Client: A leucine on one helix of my target, an oxidoreductase from Mesorhizobium, sits among several hydrophobic side chains of my 76-residue minibinder.

The target: MNSGHAPYGTIETFSDKEWDESYEMLLLSAVRLSRAAAKVMKASDRGGDIIYVTSAGIHEATDHRVASNVMRAGIAVVAKHLADTLADSGVRVNVVAPGYFDTGRVRKRIEDLMVEEGLDRQSATKRVATPNPLGRIGTANELAELVAFIVGDRARYLNGTTITMDGGSGRLVS

The starting binder: MRYVMVIEWERDGDGYGNPILVFRIYAEDAGPDDPPLLSRALRPSDYDPDASHDEKDRDTDRFVRASIAEMLRRAQ

Predicted starting complex, target first:
Amino acid sequence: MNSGHAPYGTIETFSDKEWDESYEMLLLSAVRLSRAAAKVMKASDRGGDIIYVTSAGIHEATDHRVASNVMRAGIAVVAKHLADTLADSGVRVNVVAPGYFDTGRVRKRIEDLMVEEGLDRQSATKRVATPNPLGRIGTANELAELVAFIVGDRARYLNGTTITMDGGSGRLVS
Amino acid sequence: MRYVMVIEWERDGDGYGNPILVFRIYAEDAGPDDPPLLSRALRPSDYDPDASHDEKDRDTDRFVRASIAEMLRRAQ
């Protein structure tokens, strides 16, 4: 449309109003859910696990890229804090930070690229996977297996950590 | 019973909508292919835009507790 070069989500172009809206929508809502989750998990008597799944793919497809980066960092801090405070209740808290996985949202992004740029599916999928050293997107099963492993009996010493599963594409996280 | 709660951000609509928070609760012995016992979304549109932060916090707490109570009734 307009050829202006204030891309979405740069620190220099994001207004205070947009920051307020992003804070409310992306971070404060998660803090509220986290408080409610903590209360419920404490009351269970048996403990449990809380897993945050923070999608890296949202950053590629959103108008609010800087806000999403800030929210992800904030969620990791919230999760670490909860891991510390819920440990006495037998509750573990961990974060999975996936890259692009074969999910409905990523499939829709692939389909949009096919239309927008006239690409076949293979080419559009490769475009989405471009930052990924493994040359592919992850499968839904790979993500589900990681989560199952984290909450299972063989990974009980994991607590308060963020595990990135992105095929090596990471731009801001390890 | 030990539960696993998974909290994830998704997009409403066709993938370009506002972010929403989804929480899902699984039984402790659920495998990677097992469905959740409960899945619920927290959408920005579900809140009164004029509500205070305290009101939104109470609404979230009430929603989470009611959802879990419903899950437990269905599991009897």

How do they fit together?

Consultant: Every structure and binding effect here is computed, and no binder has been made or assayed. That leucine is target Leu33, surrounded by binder Ile7, Leu21, Phe23 and Leu42. The binder's first strand pairs with the backbone of target Asp49, Ile51 and Val53, while its helix forms salt bridges with target Glu24, Arg35 and Lys39.

Client: What comes of changing the binder's tyrosine 16 to arginine and proline 32 to lysine?

Consultant: The step is predicted to be neutral, so the starting design remains the incumbent, our best so far. Both positions lie in loops. Arg16 loses the tyrosine's hydrogen bond to target Asp112, while Lys32 trades contact with target Ala148 for a hydrogen bond to target Asn141.

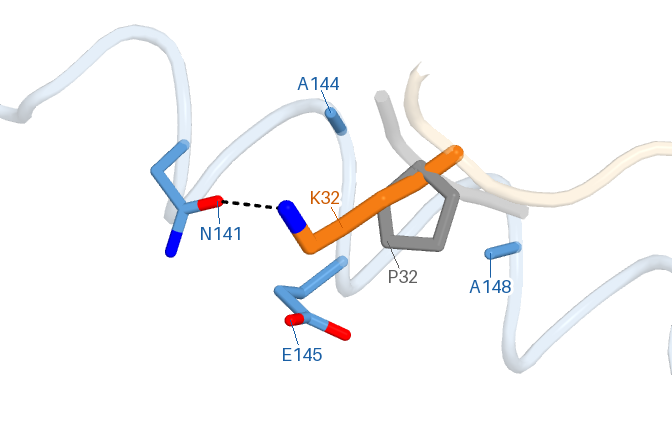
Proline 32 to lysine, with the old side chain gray, the new one orange, and target Asn141, Ala144, Glu145 and Ala148 blue. These views use one predicted model apiece and draw its polar contacts as dashes; the text follows the consensus of the predictions, so the two can differ.

Client: And methionine 5 to histidine, tryptophan 9 to tyrosine and lysine 56 to arginine?

Consultant: That design is predicted to bind worse. His5 keeps the strand pairing, and Arg56 on the helix keeps the salt bridge to target Glu24. Tyr9 gains target Leu26 but loses target Tyr52. More polar strand residues may suit this largely hydrophobic surface poorly, though no replacement is isolated.

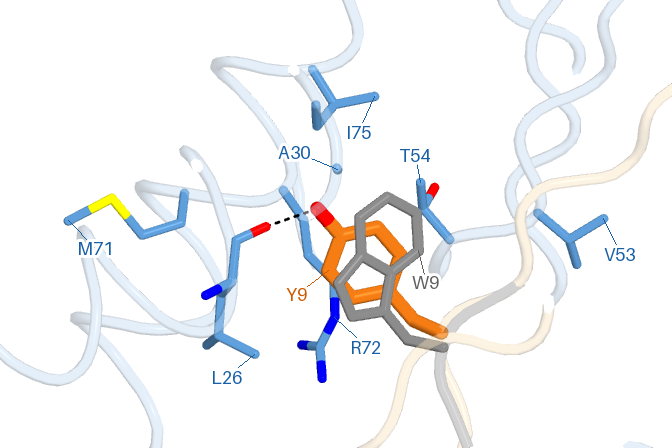
Tryptophan 9 to tyrosine, among target Leu26, Ala30, Thr54 and Ile75.

Client: What about methionine 5 to alanine, isoleucine 7 to arginine and histidine 53 to proline?

Consultant: Binding is predicted to be far worse. No reliable arrangement of the complex emerges, so there are no new contacts to read. Plausibly, alanine gives up packing on target Ala37, arginine brings charge against target Leu33, and proline removes the helix's hydrogen bond to target Arg32.

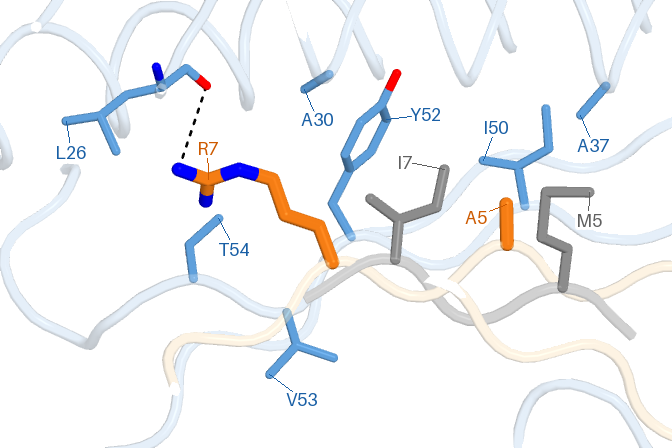
Isoleucine 7 to arginine and methionine 5 to alanine, with target Ala30, Ala37 and Tyr52.

Client: Suppose we change methionine 5 to glutamate and leucine 21 to tyrosine.

Consultant: The pair is predicted to be deleterious. The binder shifts, with Glu5 pairing to target Ile51 and Val53, formerly the partners of binder Ile7. On the second strand, Tyr21 adds hydrogen bonds to the backbone of target Met25 and Leu26. Either the charge or the larger ring might push the strand out of register.

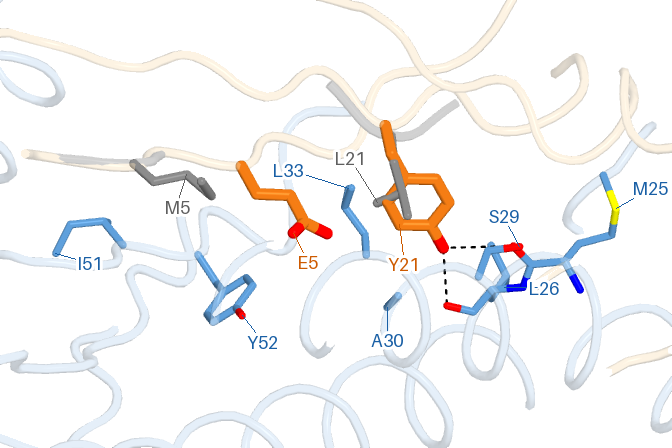
Leucine 21 to tyrosine and methionine 5 to glutamate, with target Met25, Leu26, Leu33 and Tyr52.

Client: How do glutamate 8 to aspartate and proline 44 to alanine fare?

Consultant: Predicted binding is about the same, and the incumbent stays. Asp8 still touches target Val53 and adds a hydrogen bond to target Ser55. In a loop, Ala44 rests against target Met25, which the proline only grazes. These small additions bring no evident gain.

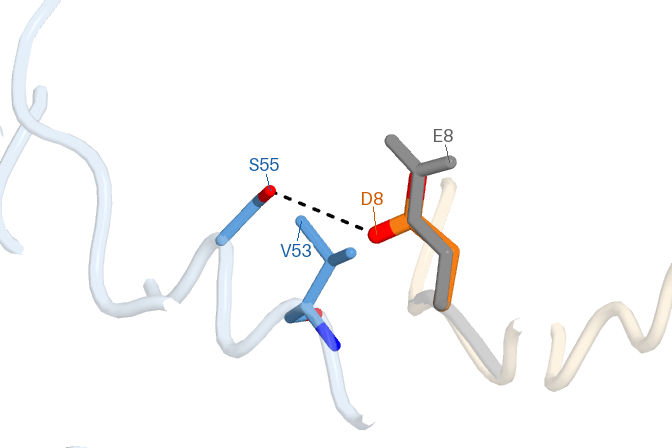
Glutamate 8 to aspartate, beside target Val53 and Ser55.

Client: What of tyrosine 16 to glutamate, asparagine 18 to proline and isoleucine 68 to valine?

Consultant: This design is predicted to bind better and becomes the incumbent, carrying all three replacements forward. Their own contacts don't explain it: Glu16 loses the bond to target Asp112, Pro18 eases off target Met25, and Val68 on the helix still meets target Val40. Elsewhere, binder Trp9 gains target Ile58, and binder Arg11 reaches target Glu60. Proline may stiffen the start of the second strand, but that is conjecture.

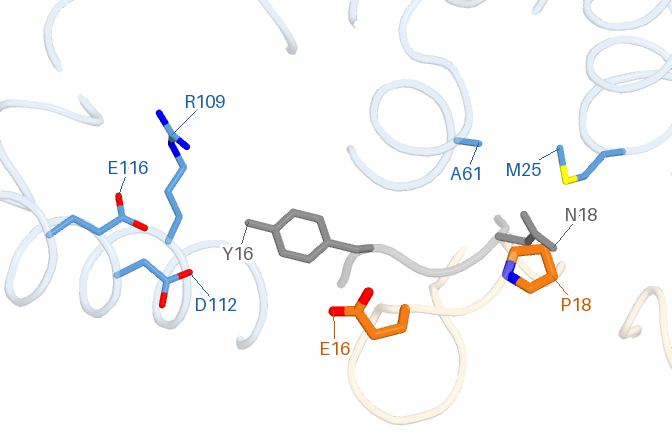
Tyrosine 16 to glutamate and asparagine 18 to proline, with target Met25, Arg109 and Asp112.

Client: And alanine 41 to valine with proline 44 to glutamine?

Consultant: The step is predicted to be beneficial, and both replacements join the incumbent. Gln44 lies against target Glu24 and Met25, where the proline has no lasting contact, and binder Tyr3 gains target Val40, Met41 and Ser44. Val41, like the alanine, has no consistent target partner, but valine favors strands and may steady the third one. Either replacement could be responsible.

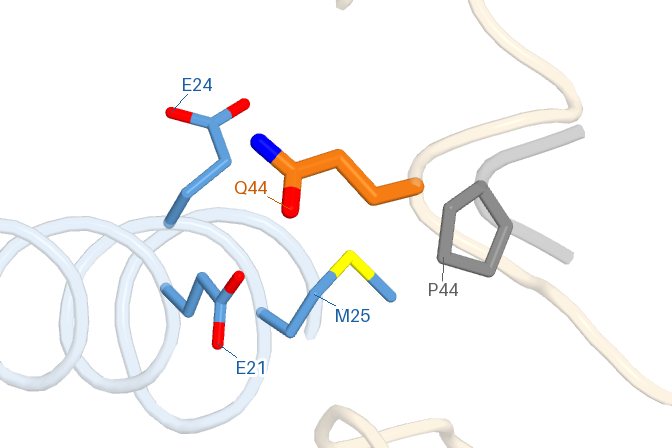
Proline 44 to glutamine, near target Glu21, Glu24 and Met25.

Client: What happens with isoleucine 7 to lysine, glutamate 8 to glutamine and threonine 60 to phenylalanine?

Consultant: The binder is predicted to bind worse than the incumbent, and it docks differently. Lys7 leaves the isoleucine's site around target Leu33 and Tyr52 for target Asp49 and Val151. Gln8 moves from target Val53 to Met41, and Phe60 on the helix loses target Arg32 and Leu33. As with arginine, the cost of burying a charge at position 7 is a likely contributor.

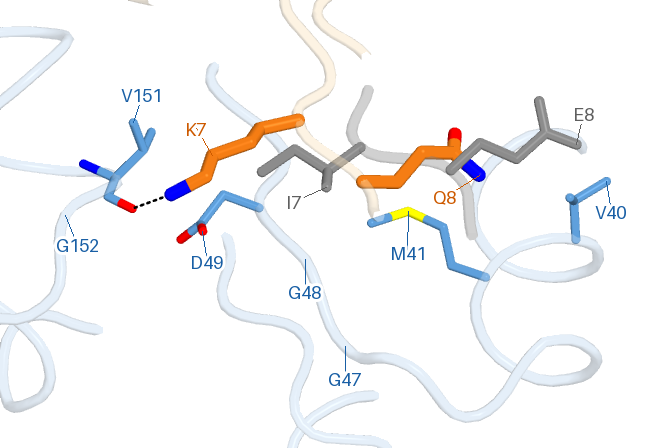
Isoleucine 7 to lysine and glutamate 8 to glutamine, with the old binder laid onto the new pose near target Met41, Asp49 and Val151.

Client: Consider methionine 5 to glutamate, valine 6 to phenylalanine and tryptophan 9 to leucine.

Consultant: Together they are predicted to be strongly deleterious. Phe6 settles on target Ile51, but Glu5 loses the strand pairing and the packing on target Ala37 and Met41. Leu9 merely brushes target Ser55, whereas tryptophan spans target Leu26, Thr54, Ser68, Met71, Arg72 and Ile75. The strand appears to lose two anchors at once.

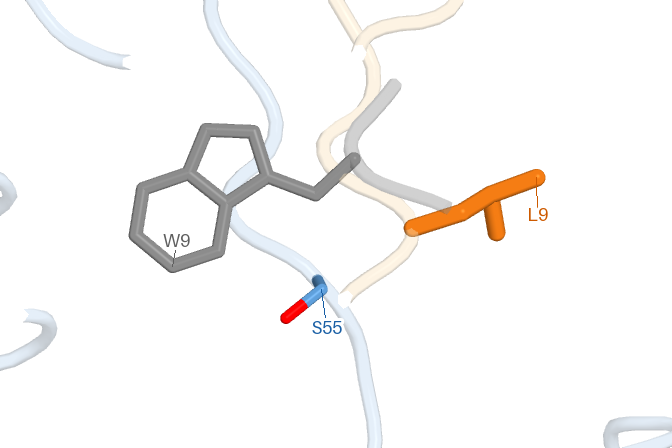
Tryptophan 9 to leucine near target Ser55, with the old binder laid onto the new pose.

Client: How about methionine 1 to glutamate and aspartate 57 to glutamine?

Consultant: Worse binding is predicted. At the binder's tip, Glu1 loses backbone hydrogen bonds to target Ser44 and Asp45, perhaps repelled by that aspartate. On the helix, Gln57 still hydrogen bonds to target Arg35, but a neutral amide cannot preserve the salt bridge.

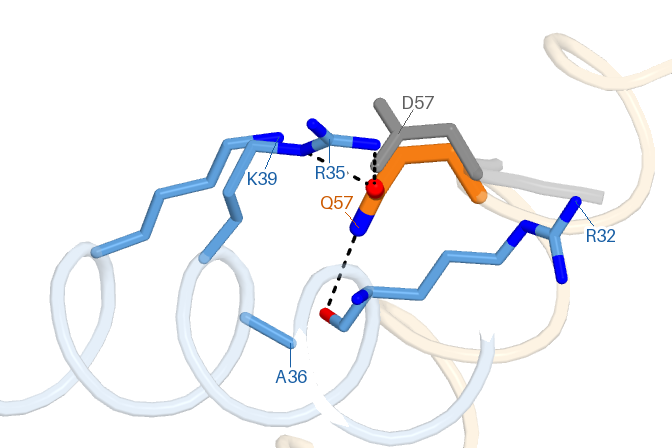
Aspartate 57 to glutamine, with target Arg32, Arg35 and Lys39.

Client: And methionine 1 to tyrosine, glutamate 8 to serine and phenylalanine 63 to leucine?

Consultant: This set is predicted to be deleterious. Tyr1 keeps the bond to target Ser44 but not Asp45, Ser8 scarcely reaches target Val53, and Leu63 on the helix loses the phenylalanine's contact with target Leu33. The two smaller side chains may leave the interface less well filled.

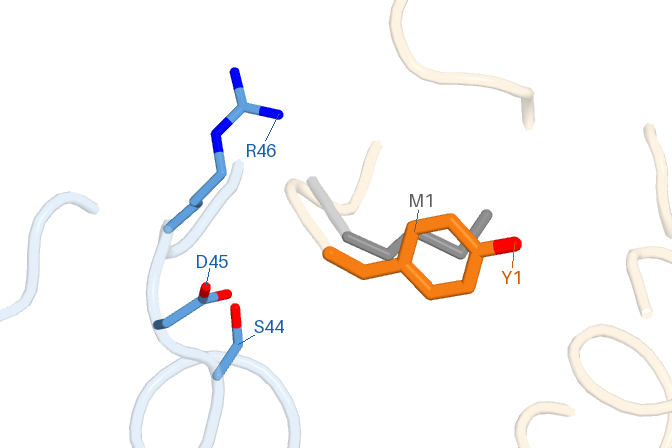
Methionine 1 to tyrosine, beside target Ser44, Asp45 and Arg46.

Client: What follows from tyrosine 3 to arginine, tryptophan 9 to histidine and arginine 43 to histidine?

Consultant: That variant is predicted to bind far worse. Arg3 still pairs with target Asp49 but loses the ring's packing on target Val40, Met41 and Ser44. His9 holds target Leu26 and Thr54 yet falls short of target Met71, Arg72 and Ile75. Loop position 43 only skims target Met25 either way, so losing the large aromatics is the likelier cause.

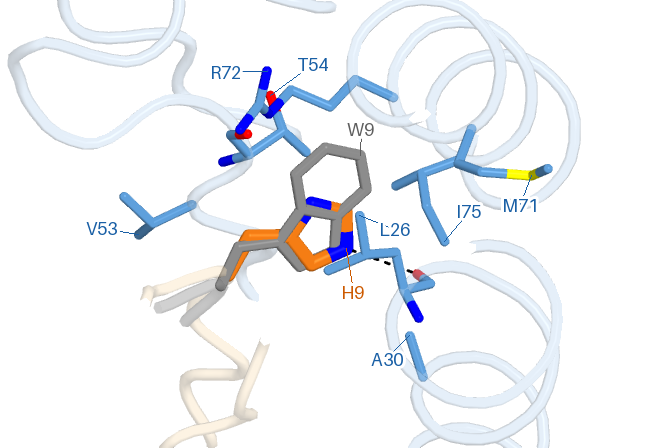
Tryptophan 9 to histidine, with target Leu26, Thr54, Met71 and Ile75.

Client: What about isoleucine 7 to valine and aspartate 14 to serine?

Consultant: Far worse binding is predicted. Valine, one carbon smaller, keeps target Leu33 and Tyr52 but loses target Ala30 and Ser34. In a loop, Ser14 gives up the aspartate's contact with positively charged target Lys108, and binder Tyr3 loses its packing too. Snug fit and charge attraction may both matter, though their shares cannot be separated.

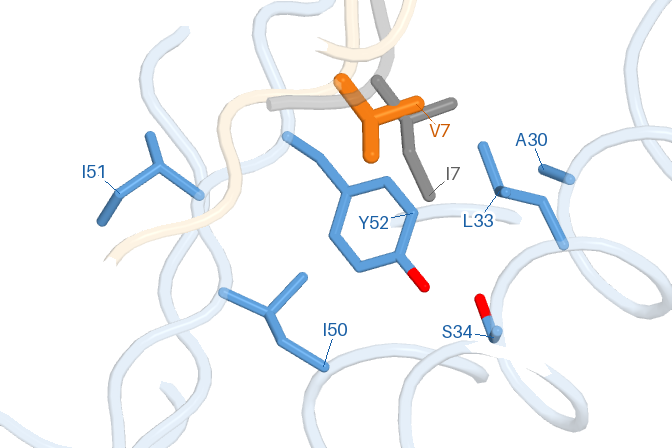
Isoleucine 7 to valine, among target Ala30, Leu33, Ser34 and Tyr52.

Client: Take glutamate 8 to lysine, isoleucine 20 to threonine and leucine 42 to isoleucine.

Consultant: The step is predicted to be deleterious. Lys8 still touches target Val53, Thr20 loses a marginal contact with target Met25, and Ile42 on the third strand draws back from target Leu33. Looser packing around that leucine may contribute, as may binder Arg2 losing its salt bridge to target Asp49.

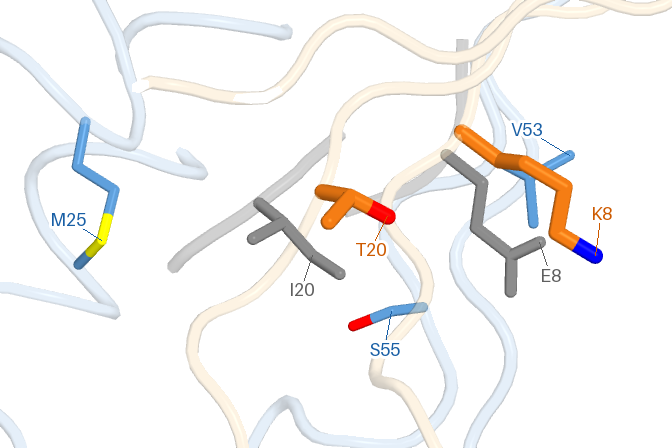
Glutamate 8 to lysine and isoleucine 20 to threonine, with target Met25, Val53 and Ser55.

Client: How do proline 18 to alanine and proline 32 to methionine compare?

Consultant: With these, the design is predicted to bind worse. Neither residue at position 18 holds the target, so any effect there probably involves backbone flexibility. Met32 keeps target Ala144 but loses target Glu145 and Ala148, whereas the lysine in the earlier neutral step retains Glu145.

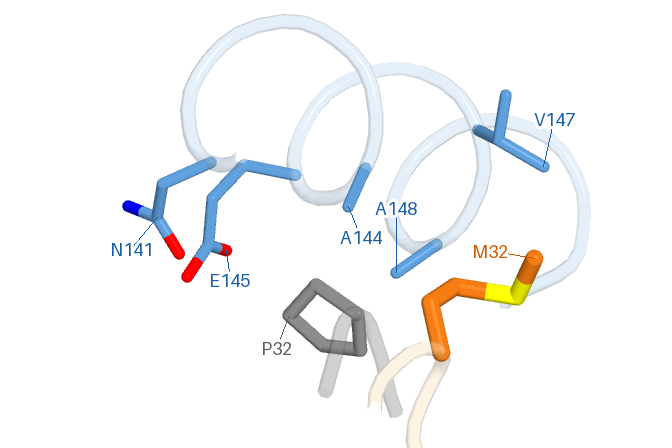
Proline 32 to methionine, near target Ala144, Glu145 and Ala148.

Client: And tryptophan 9 to tyrosine with lysine 56 to glutamate?

Consultant: The combination is predicted to be deleterious. Tyr9 preserves much of the tryptophan's footprint but misses target Ser68 and Met71. Glu56 stays against target Arg32, but its reversed charge ends the salt bridge to target Glu24. Either loss could account for the result.

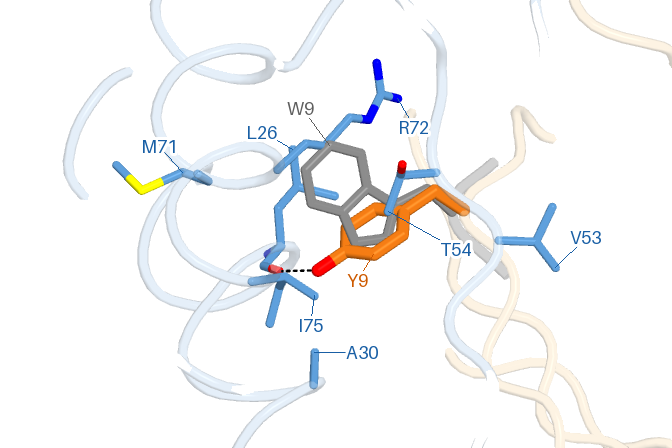
Tryptophan 9 to tyrosine, with target Leu26, Met71, Arg72 and Ile75.

Client: Which design comes out best overall?

Consultant: The incumbent carrying tyrosine 16 to glutamate, asparagine 18 to proline, alanine 41 to valine, proline 44 to glutamine and isoleucine 68 to valine. It is predicted to bind far better than the start, with a confidently modelled interface.

Its sequence: MRYVMVIEWERDGDGEGPPILVFRIYAEDAGPDDPPLLSRVLRQSDYDPDASHDEKDRDTDRFVRASVAEMLRRAQ

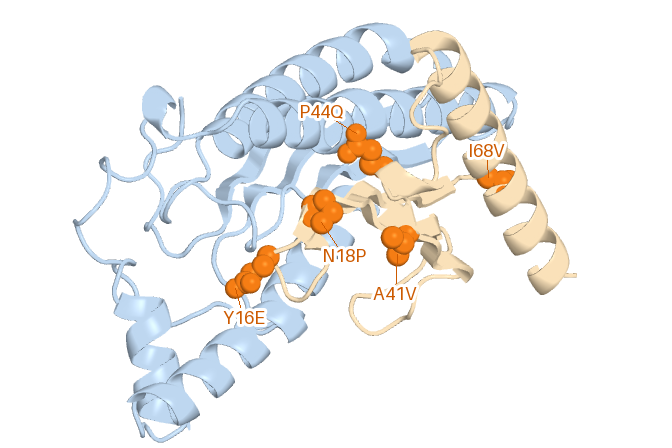
The whole final complex, with the target pale blue, the binder pale orange and the side chains that differ from the start as orange spheres.

Client: So what does this target want from a binder?

Consultant: The predictions favor a strand paired along target Asp49 to Val53, bearing an aromatic Tyr3, a nonpolar Met5, a closely fitting Ile7 and a large Trp9. They also favor hydrophobic cover for target Leu33 from binder Leu21, Phe23, Leu42 and Phe63. Along the helix, binder Lys56, Asp57 and Asp61 supply opposite charges for target Glu24, Arg35 and Lys39.

The predicted gains come from replacements around the edge that leave this core in place. Since every step combines replacements, single positions call for caution, but the pattern argues against charge at binder positions 5 and 7, smaller side chains at 7 and 9, and breaking the helix's salt bridges.